# Nanobody substitutions at the surface of Cas2

The binder covered a patch of β-sheet and adjoining loops on the CRISPR-associated endoribonuclease Cas2. All structures and binding changes described here were computed, not measured in the lab.

Target: MFVVMAYDINVKRVNKALKIGRRYLSWTQNSLFEGELTKAQLAKLKAELKKVIKEDEDSIVFYLVRRPQYMERQVMGKEKGELGLIL

Starting nanobody: QVQLQESGGGLVQAGGSLKLSCTASGLTENIFVLGWFRQIARKKREFVASIYRYLPLTNYLDSVKGRFIISRDDAKNTLYLQMNSLKPEDTAVYYCAARPPGIPGNEPESYAYWGQGTQVTVSS

A model of the two together, with the target as the first chain:
Amino acid sequence: MFVVMAYDINVKRVNKALKIGRRYLSWTQNSLFEGELTKAQLAKLKAELKKVIKEDEDSIVFYLVRRPQYMERQVMGKEKGELGLIL
Amino acid sequence: QVQLQESGGGLVQAGGSLKLSCTASGLTENIFVLGWFRQIARKKREFVASIYRYLPLTNYLDSVKGRFIISRDDAKNTLYLQMNSLKPEDTAVYYCAARPPGIPGNEPESYAYWGQGTQVTVSS
């Protein structure tokens, strides 16, 4: 499935999170990662990120596209809305 | 066969507005990002804006942010670029482009399909 990950993570923790994200996805400009992941790879990515972020401060949104008509939005940490994460 | 065709270019006074259109045909389901690039004479193609085909996400070149608005109409398979507060520096050939996932970024090399371009000229 195709995954886009948008993030807003405190500068104290962001470098560790980026290192994790790069093992699973390709970084684009403007705080986005994208790529194809299996369900197992996505679960592993989420587990690793959960160990690094502070849920009361940081925000990660996963957009999961299995088919053009089936998009799912999942939030880790604070909900900031779609526009609050993208400049 | 993916085909992209731009229209809506022309001559406009500084401070004016122009809306570009790009009609797409033959897009496969793995084409995930649509974008606009521009080429100013003697320079490489410059990223202007992009939109994800299946997600509510957009990106803009910093110098056009707040002035240009990318949008799409899925029913018409058409990509738009609303250009406001135009400056002579925006004079360029504008290209519509499309890419699959796999080589992310807003570099021309990441885009697999291109239109022919439409000239935008902004006079002072």

The strands of this patch displayed the nonpolar side chains of target F2, V4, L32, V65 and M71, alongside target Y63 and the acidic E34. Loops supplied target N30, P68, Q69 and L85 to L87.

Numbering runs sequentially along each chain, not by an antibody scheme. Residues belong to the binder unless marked as the target's. Each variant was built on and compared with the baseline, the best design up to that point.

## T58I

T58, in CDR2, only grazed target I86. Under T58I, predicted affinity held about steady, and the baseline was kept. I58 formed a backbone-to-backbone hydrogen bond with target L87, while E29 left target P68, so gains and losses may have canceled.

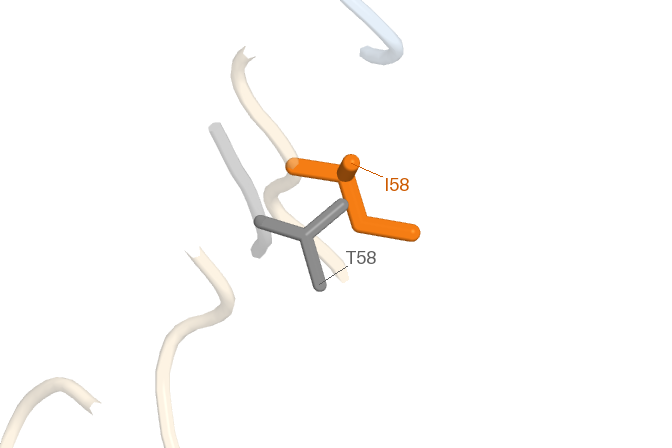
T58I, with no target residue near enough to draw; close-ups show old side chains in gray, new ones in orange and target residues in blue. In every panel, a dashed line is a polar contact in that particular model; the text counts only contacts that most of the models share.

## Y54L

Y54, in CDR2, rested against target P68. With Y54L, affinity was expected to stay put, and the substitution was not adopted. Leucine only brushed target M71, suggesting that the ring's contact was dispensable in this design.

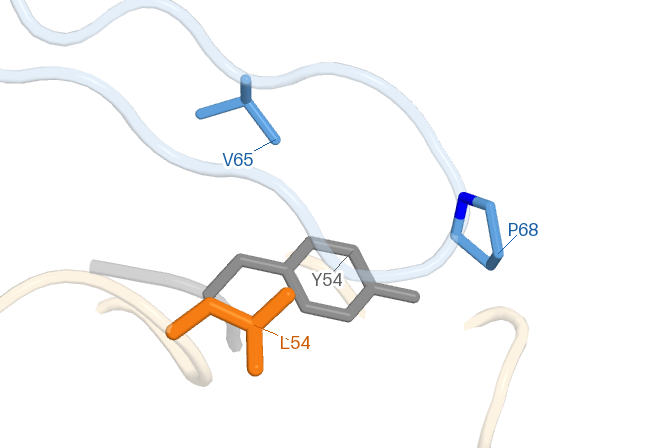
Y54L beside target V65 and P68.

## E29L, L57M and P104A

E29 (CDR1) touched target P68, L57 (CDR2) target V4 and Y63, and P104 (CDR3) target S26. Here the substitutions lowered predicted binding sharply and were dropped. No reliable complex emerged, and the blame could not be divided among them.

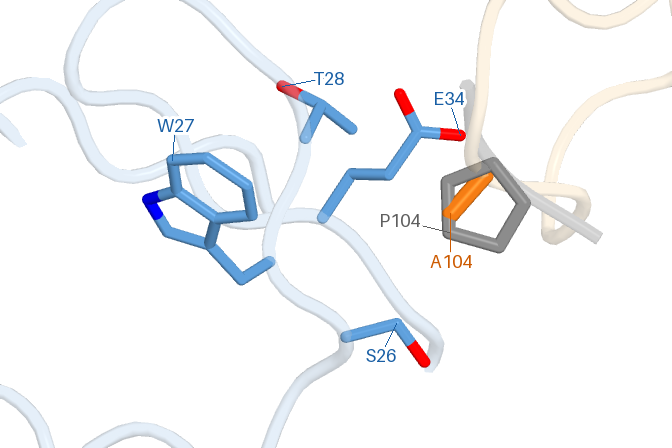
P104A, overlaid on the baseline pose, near target S26, W27, T28 and E34.

## Y52H

Y52, in CDR2, lay against target F2, V4 and E34 and hydrogen-bonded to that glutamate. With Y52H included, the binder was predicted to fall far short of the baseline, which stood. Its placement became uncertain. Histidine is shorter and more polar, and probably could not both cover the nonpolar patch and reach the carboxylate.

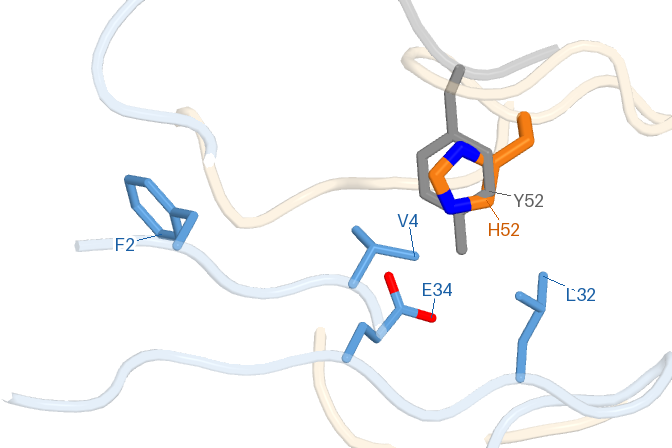
Y52H among target F2, V4, L32 and E34.

## Y52R and P104V

Y52 bridged target F2, V4 and E34, while P104 met target S26. Under this pair, predicted affinity went far down, and both were discarded. The binding mode was unresolved. Arginine could pair with a glutamate but may suit its nonpolar neighbors poorly, although P104V could also have been responsible.

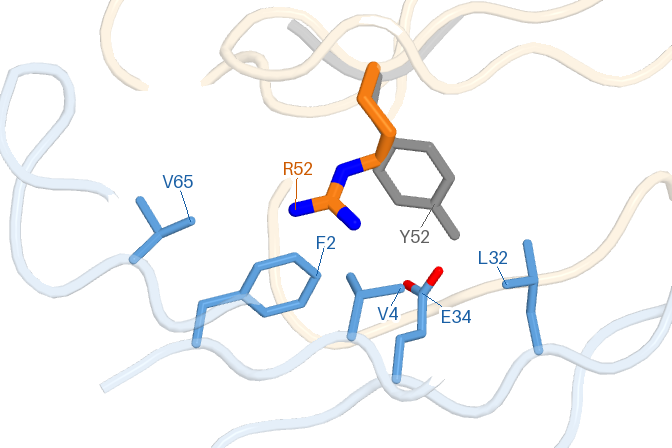
Y52R, overlaid on the baseline pose, near target F2, V4, L32 and E34.

## R99L and P101K

In CDR3, R99 made a salt bridge with target E34, and P101 leaned on target F2. With both replaced, affinity was expected to change little, so the baseline remained. L99 had no stable contact, but K101 still met target F2. Either the salt bridge mattered little or other changes, perhaps the lysine's charge, compensated.

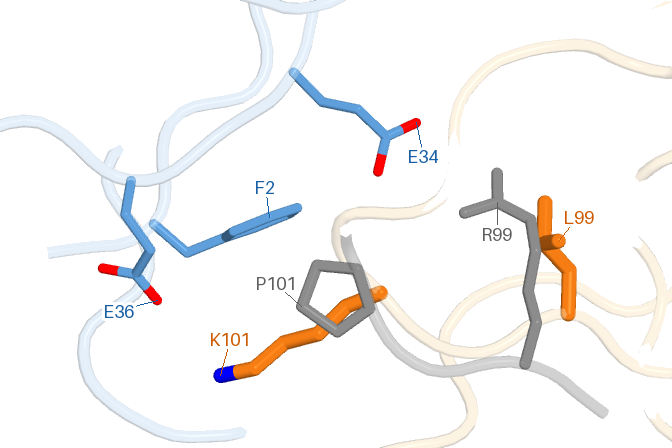
R99L and P101K near target F2, E34 and E36.

## L55I

L55, in CDR2, nestled among target V4, Y63, V65 and M71. Here L55I raised predicted binding, and the variant became the baseline. Isoleucine kept these partners except target V65, and N59 settled against target N30. The site stayed hydrophobic, but the contacts did not clearly explain the gain.

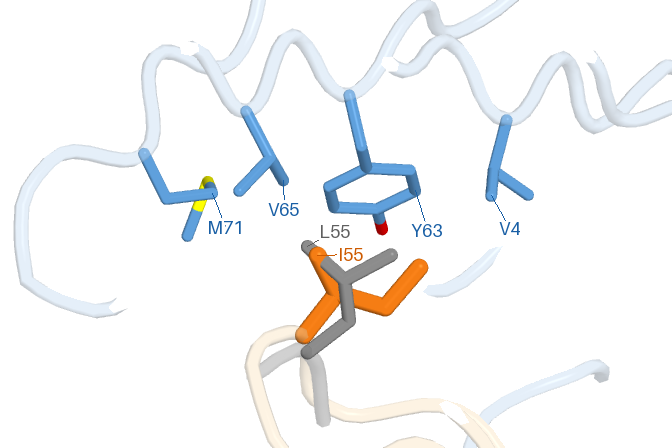
L55I among target V4, Y63, V65 and M71.

## L57P and T58D

L57 now lay against target L32 and Y63, while T58 had no lasting contact. Carrying L57P and T58D, the binder was predicted to underperform the baseline badly, and neither was kept. No dependable pose was found. Proline may have distorted the backbone, or aspartate may have brought charge too near the target's hydrophobic tail.

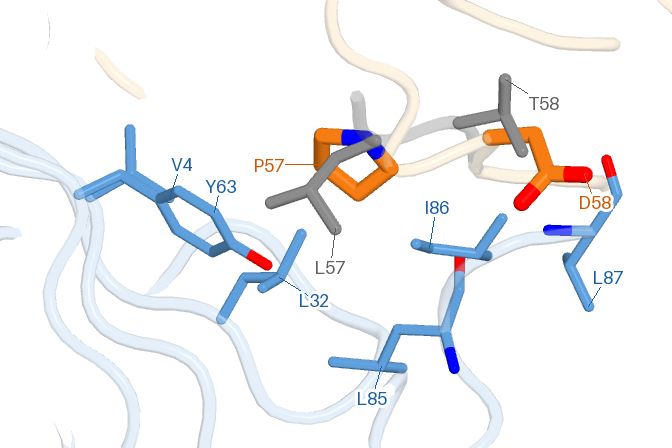
L57P and T58D, overlaid on the baseline pose, near target L32, Y63 and L85 to L87.

## P56L

P56, in CDR2, sat against target Y63. Under P56L, predicted affinity went down, and proline stayed. Leucine gave up that contact and merely skimmed target L85. The rigid proline ring probably helped shape the loop against the sheet.

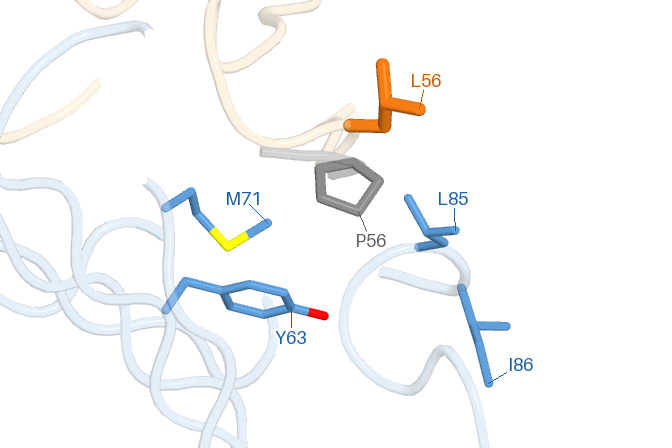
P56L near target Y63, M71, L85 and I86.

## F32L and Y52Q

F32, in CDR1, contacted target F2 and V65; Y52 contacted target V4 and hydrogen-bonded to target E34. With both substituted, affinity was expected to decrease steeply, and the variant was set aside. It could not be placed with confidence. Losing two aromatic rings plausibly left the sheet poorly covered, though their separate costs were unknown.

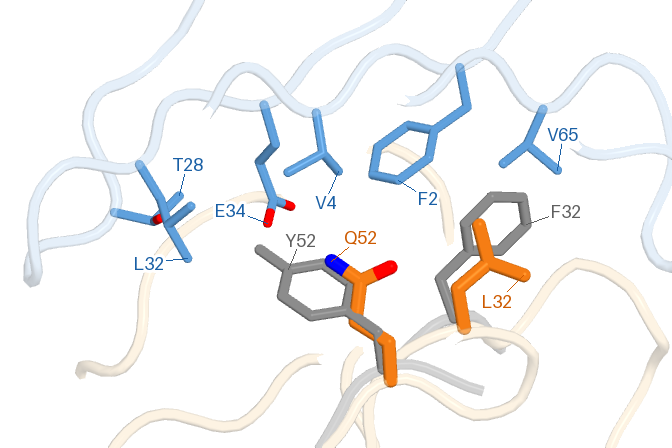
F32L and Y52Q, overlaid on the baseline pose, near target F2, V4, E34 and V65.

## T58I, P101F and A112Q

P101 touched target F2, whereas T58 and A112 (CDR3) had no regular partner. Here the substitutions raised predicted binding, and all three entered the baseline.

F101 lay against target F2 and E34, and I58 formed backbone hydrogen bonds with target L85 and L87. Y60 gained target I86, while Q112 made no steady contact. The larger ring and the pairing with the target's tail may both have helped, but neither was isolated here, and T58I alone had been neutral earlier.

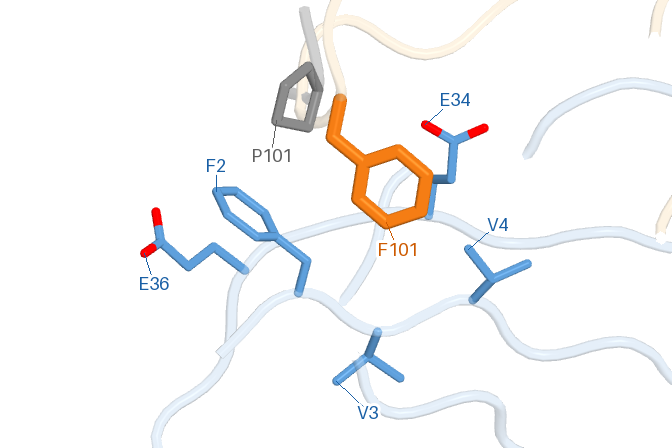
P101F near target F2, V4, E34 and E36.

## F32S, G105D and N106F

F32 covered target F2 and V65. In CDR3, G105 grazed target T28 and N106 hydrogen-bonded to target N30. With all three replaced, the binder was predicted to trail far behind the baseline, which was retained. No trustworthy pose resulted. The loss of a ring, a flexible glycine or a polar contact could each have contributed.

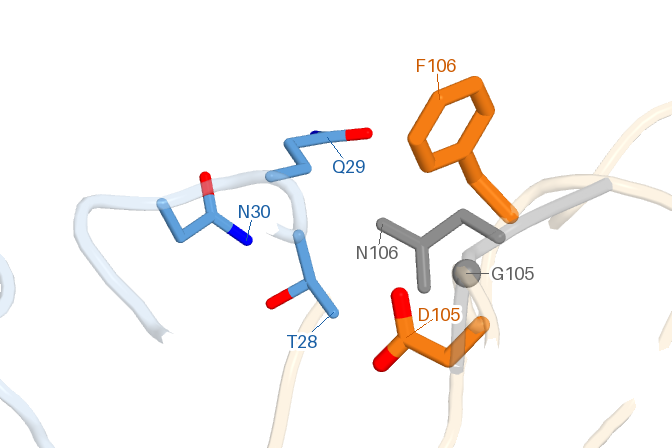
G105D and N106F near target T28, Q29 and N30.

## L57V and N59K

L57 touched target L32, Y63 and G84, while N59 (CDR2) lightly brushed target N30, L32 and L87. Under this pair, predicted affinity went down, and neither was carried forward. The shorter valine lost target G84. K59 hydrogen-bonded to target T28 and the backbone of target Q29, yet the added bonds brought no net benefit, perhaps because confining a charged, flexible lysine is costly.

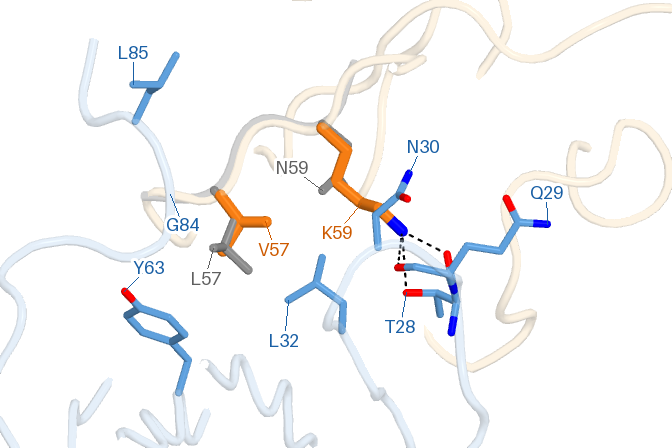
L57V and N59K near target T28, Q29, L32, Y63 and G84.

## F32M, Y54R and R99E

F32 met target F2 and V65, Y54 met target P68, and R99 paired with target E34. With these substitutions, affinity was expected to decrease greatly, and they were rejected. The complex was not confidently modelled. E99 may have repelled target E34, but two aromatic rings were removed at the same time.

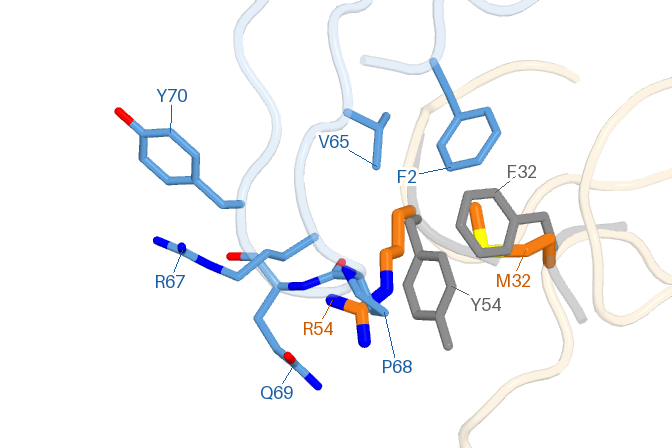
F32M and Y54R, overlaid on the baseline pose, near target F2, V65, R67 and P68.

## I55L and Y111F

I55 contacted target V4, Y63 and M71, while Y111, in CDR3, had no persistent contact. Here the pair raised predicted binding greatly and formed the new baseline.

The restored leucine kept the same partners, and F111 stayed off the target. Elsewhere, E29 and Y54 gained target Q69, and F32 gained target P68. The loops may have reseated slightly, but the cause was unclear, especially since isoleucine had earlier been favored at 55.

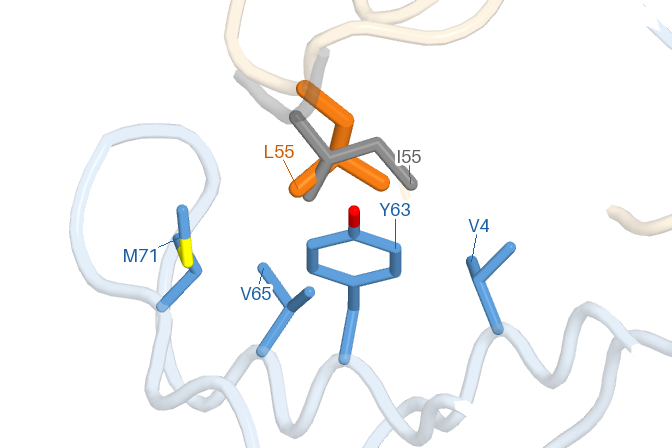
I55L among target V4, Y63, V65 and M71.

## I31L and L55I

I31, in CDR1, had no stable contact, and L55 touched target V4, Y63 and M71. With both changes included, the binder was predicted to underperform the baseline, so neither was kept. I55 lost target M71, E29 lost target Q69, and F32 lost target P68. L31 remained off the target but may have shifted CDR1.

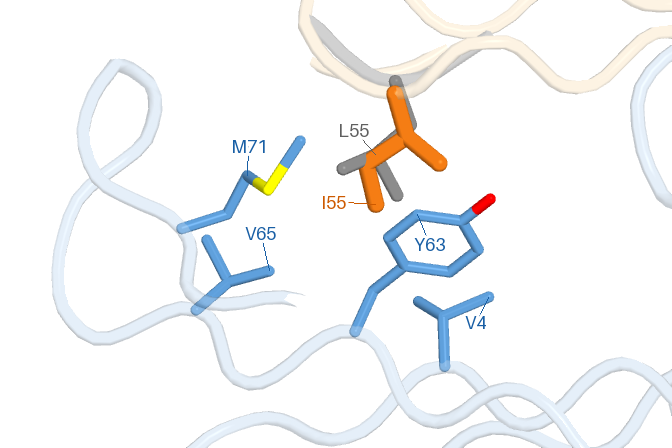
L55I near target V4, Y63, V65 and M71.

## E29P

E29 lay against target Q69 and hydrogen-bonded to it. Under E29P, predicted affinity went far down, and glutamate stayed. Proline only skimmed target P68 and Q69, and G105 lost its backbone hydrogen bond to target E34. Removing a polar contact and constraining CDR1 probably both counted.

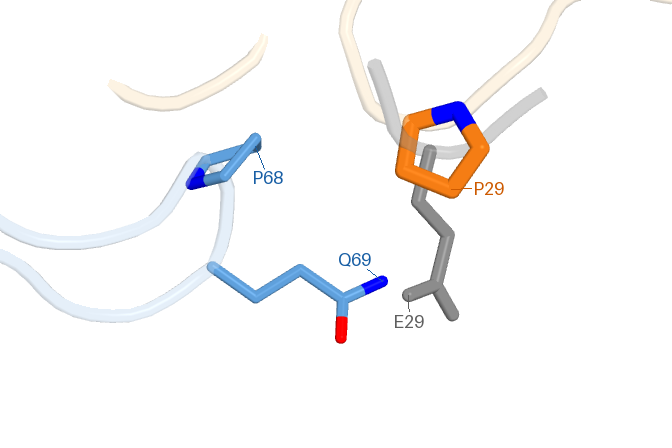
E29P beside target P68 and Q69.

## R53L and L55I

R53, in CDR2, had no steady partner, while L55 sat among target V4, Y63 and M71. With this pair, affinity was expected to stay put, leaving the baseline in place. L53 remained off the target, and I55 kept all of leucine's partners. The preference between the two isomers at 55 therefore seemed to depend on context.

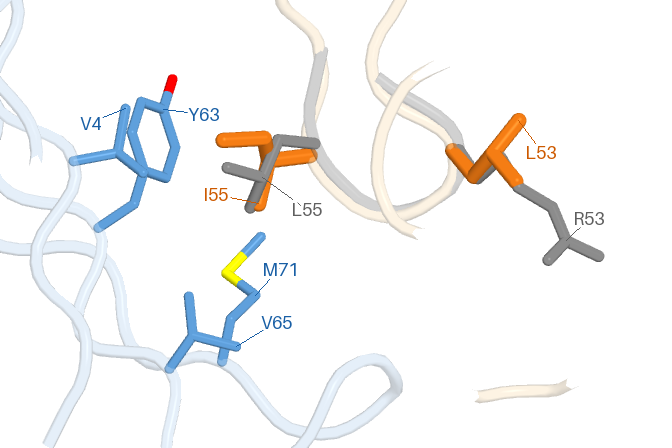
R53L and L55I, with target V4, Y63, V65 and M71.

## L57Y

L57 rested on target Y63. Here L57Y lowered predicted binding severely and was not adopted. Tyrosine reached target A6 and L32 and hydrogen-bonded to target Y63. However, P56 left target Y63, I58 lost its backbone bond to target L87, and E29 lost its hydrogen bond to target Q69. The bulky ring apparently gained contacts by displacing others.

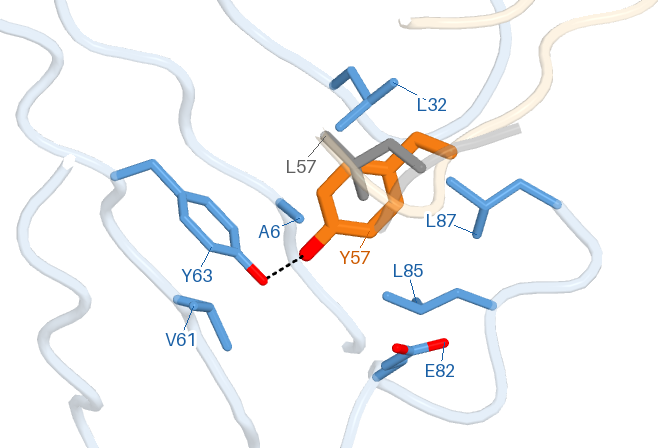
L57Y among target A6, L32, Y63, L85 and L87.

## The resulting design

The best design was the baseline established by I55L and Y111F. It differed from the start by T58I, P101F, Y111F and A112Q, had a confidently modelled interface, and was predicted to bind far better.

Final nanobody: QVQLQESGGGLVQAGGSLKLSCTASGLTENIFVLGWFRQIARKKREFVASIYRYLPLINYLDSVKGRFIISRDDAKNTLYLQMNSLKPEDTAVYYCAARPFGIPGNEPESFQYWGQGTQVTVSS

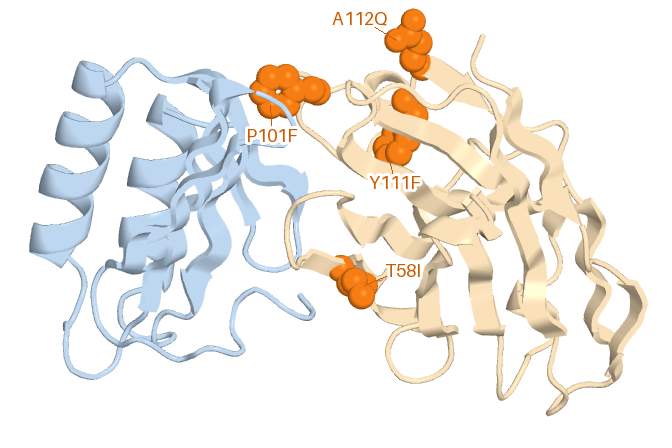
The final complex, with the target in pale blue, the binder in pale orange and side chains that differ from the start as orange spheres.

## What the target wanted from a binder

The predictions favored aromatic cover for the sheet: Y52 against target L32 and hydrogen-bonded to target E34, with F32 and F101 over target F2, V65 and P68. Evidence was clearest for Y52, since the other two were never changed alone.

Around target Y63, they favored leucine or isoleucine at 55, proline at 56 and a medium-sized leucine at 57, followed by backbone pairing of I58 with target L85 and L87. At the edge, they favored a polar E29 able to hydrogen-bond to target Q69. R99 retained its salt bridge with target E34, though one variant managed without it.

The predictions argued against replacing Y52, putting proline at 29, removing it from 56 or crowding 57 with a ring. Extra contacts were a poor guide when they came at the expense of existing ones.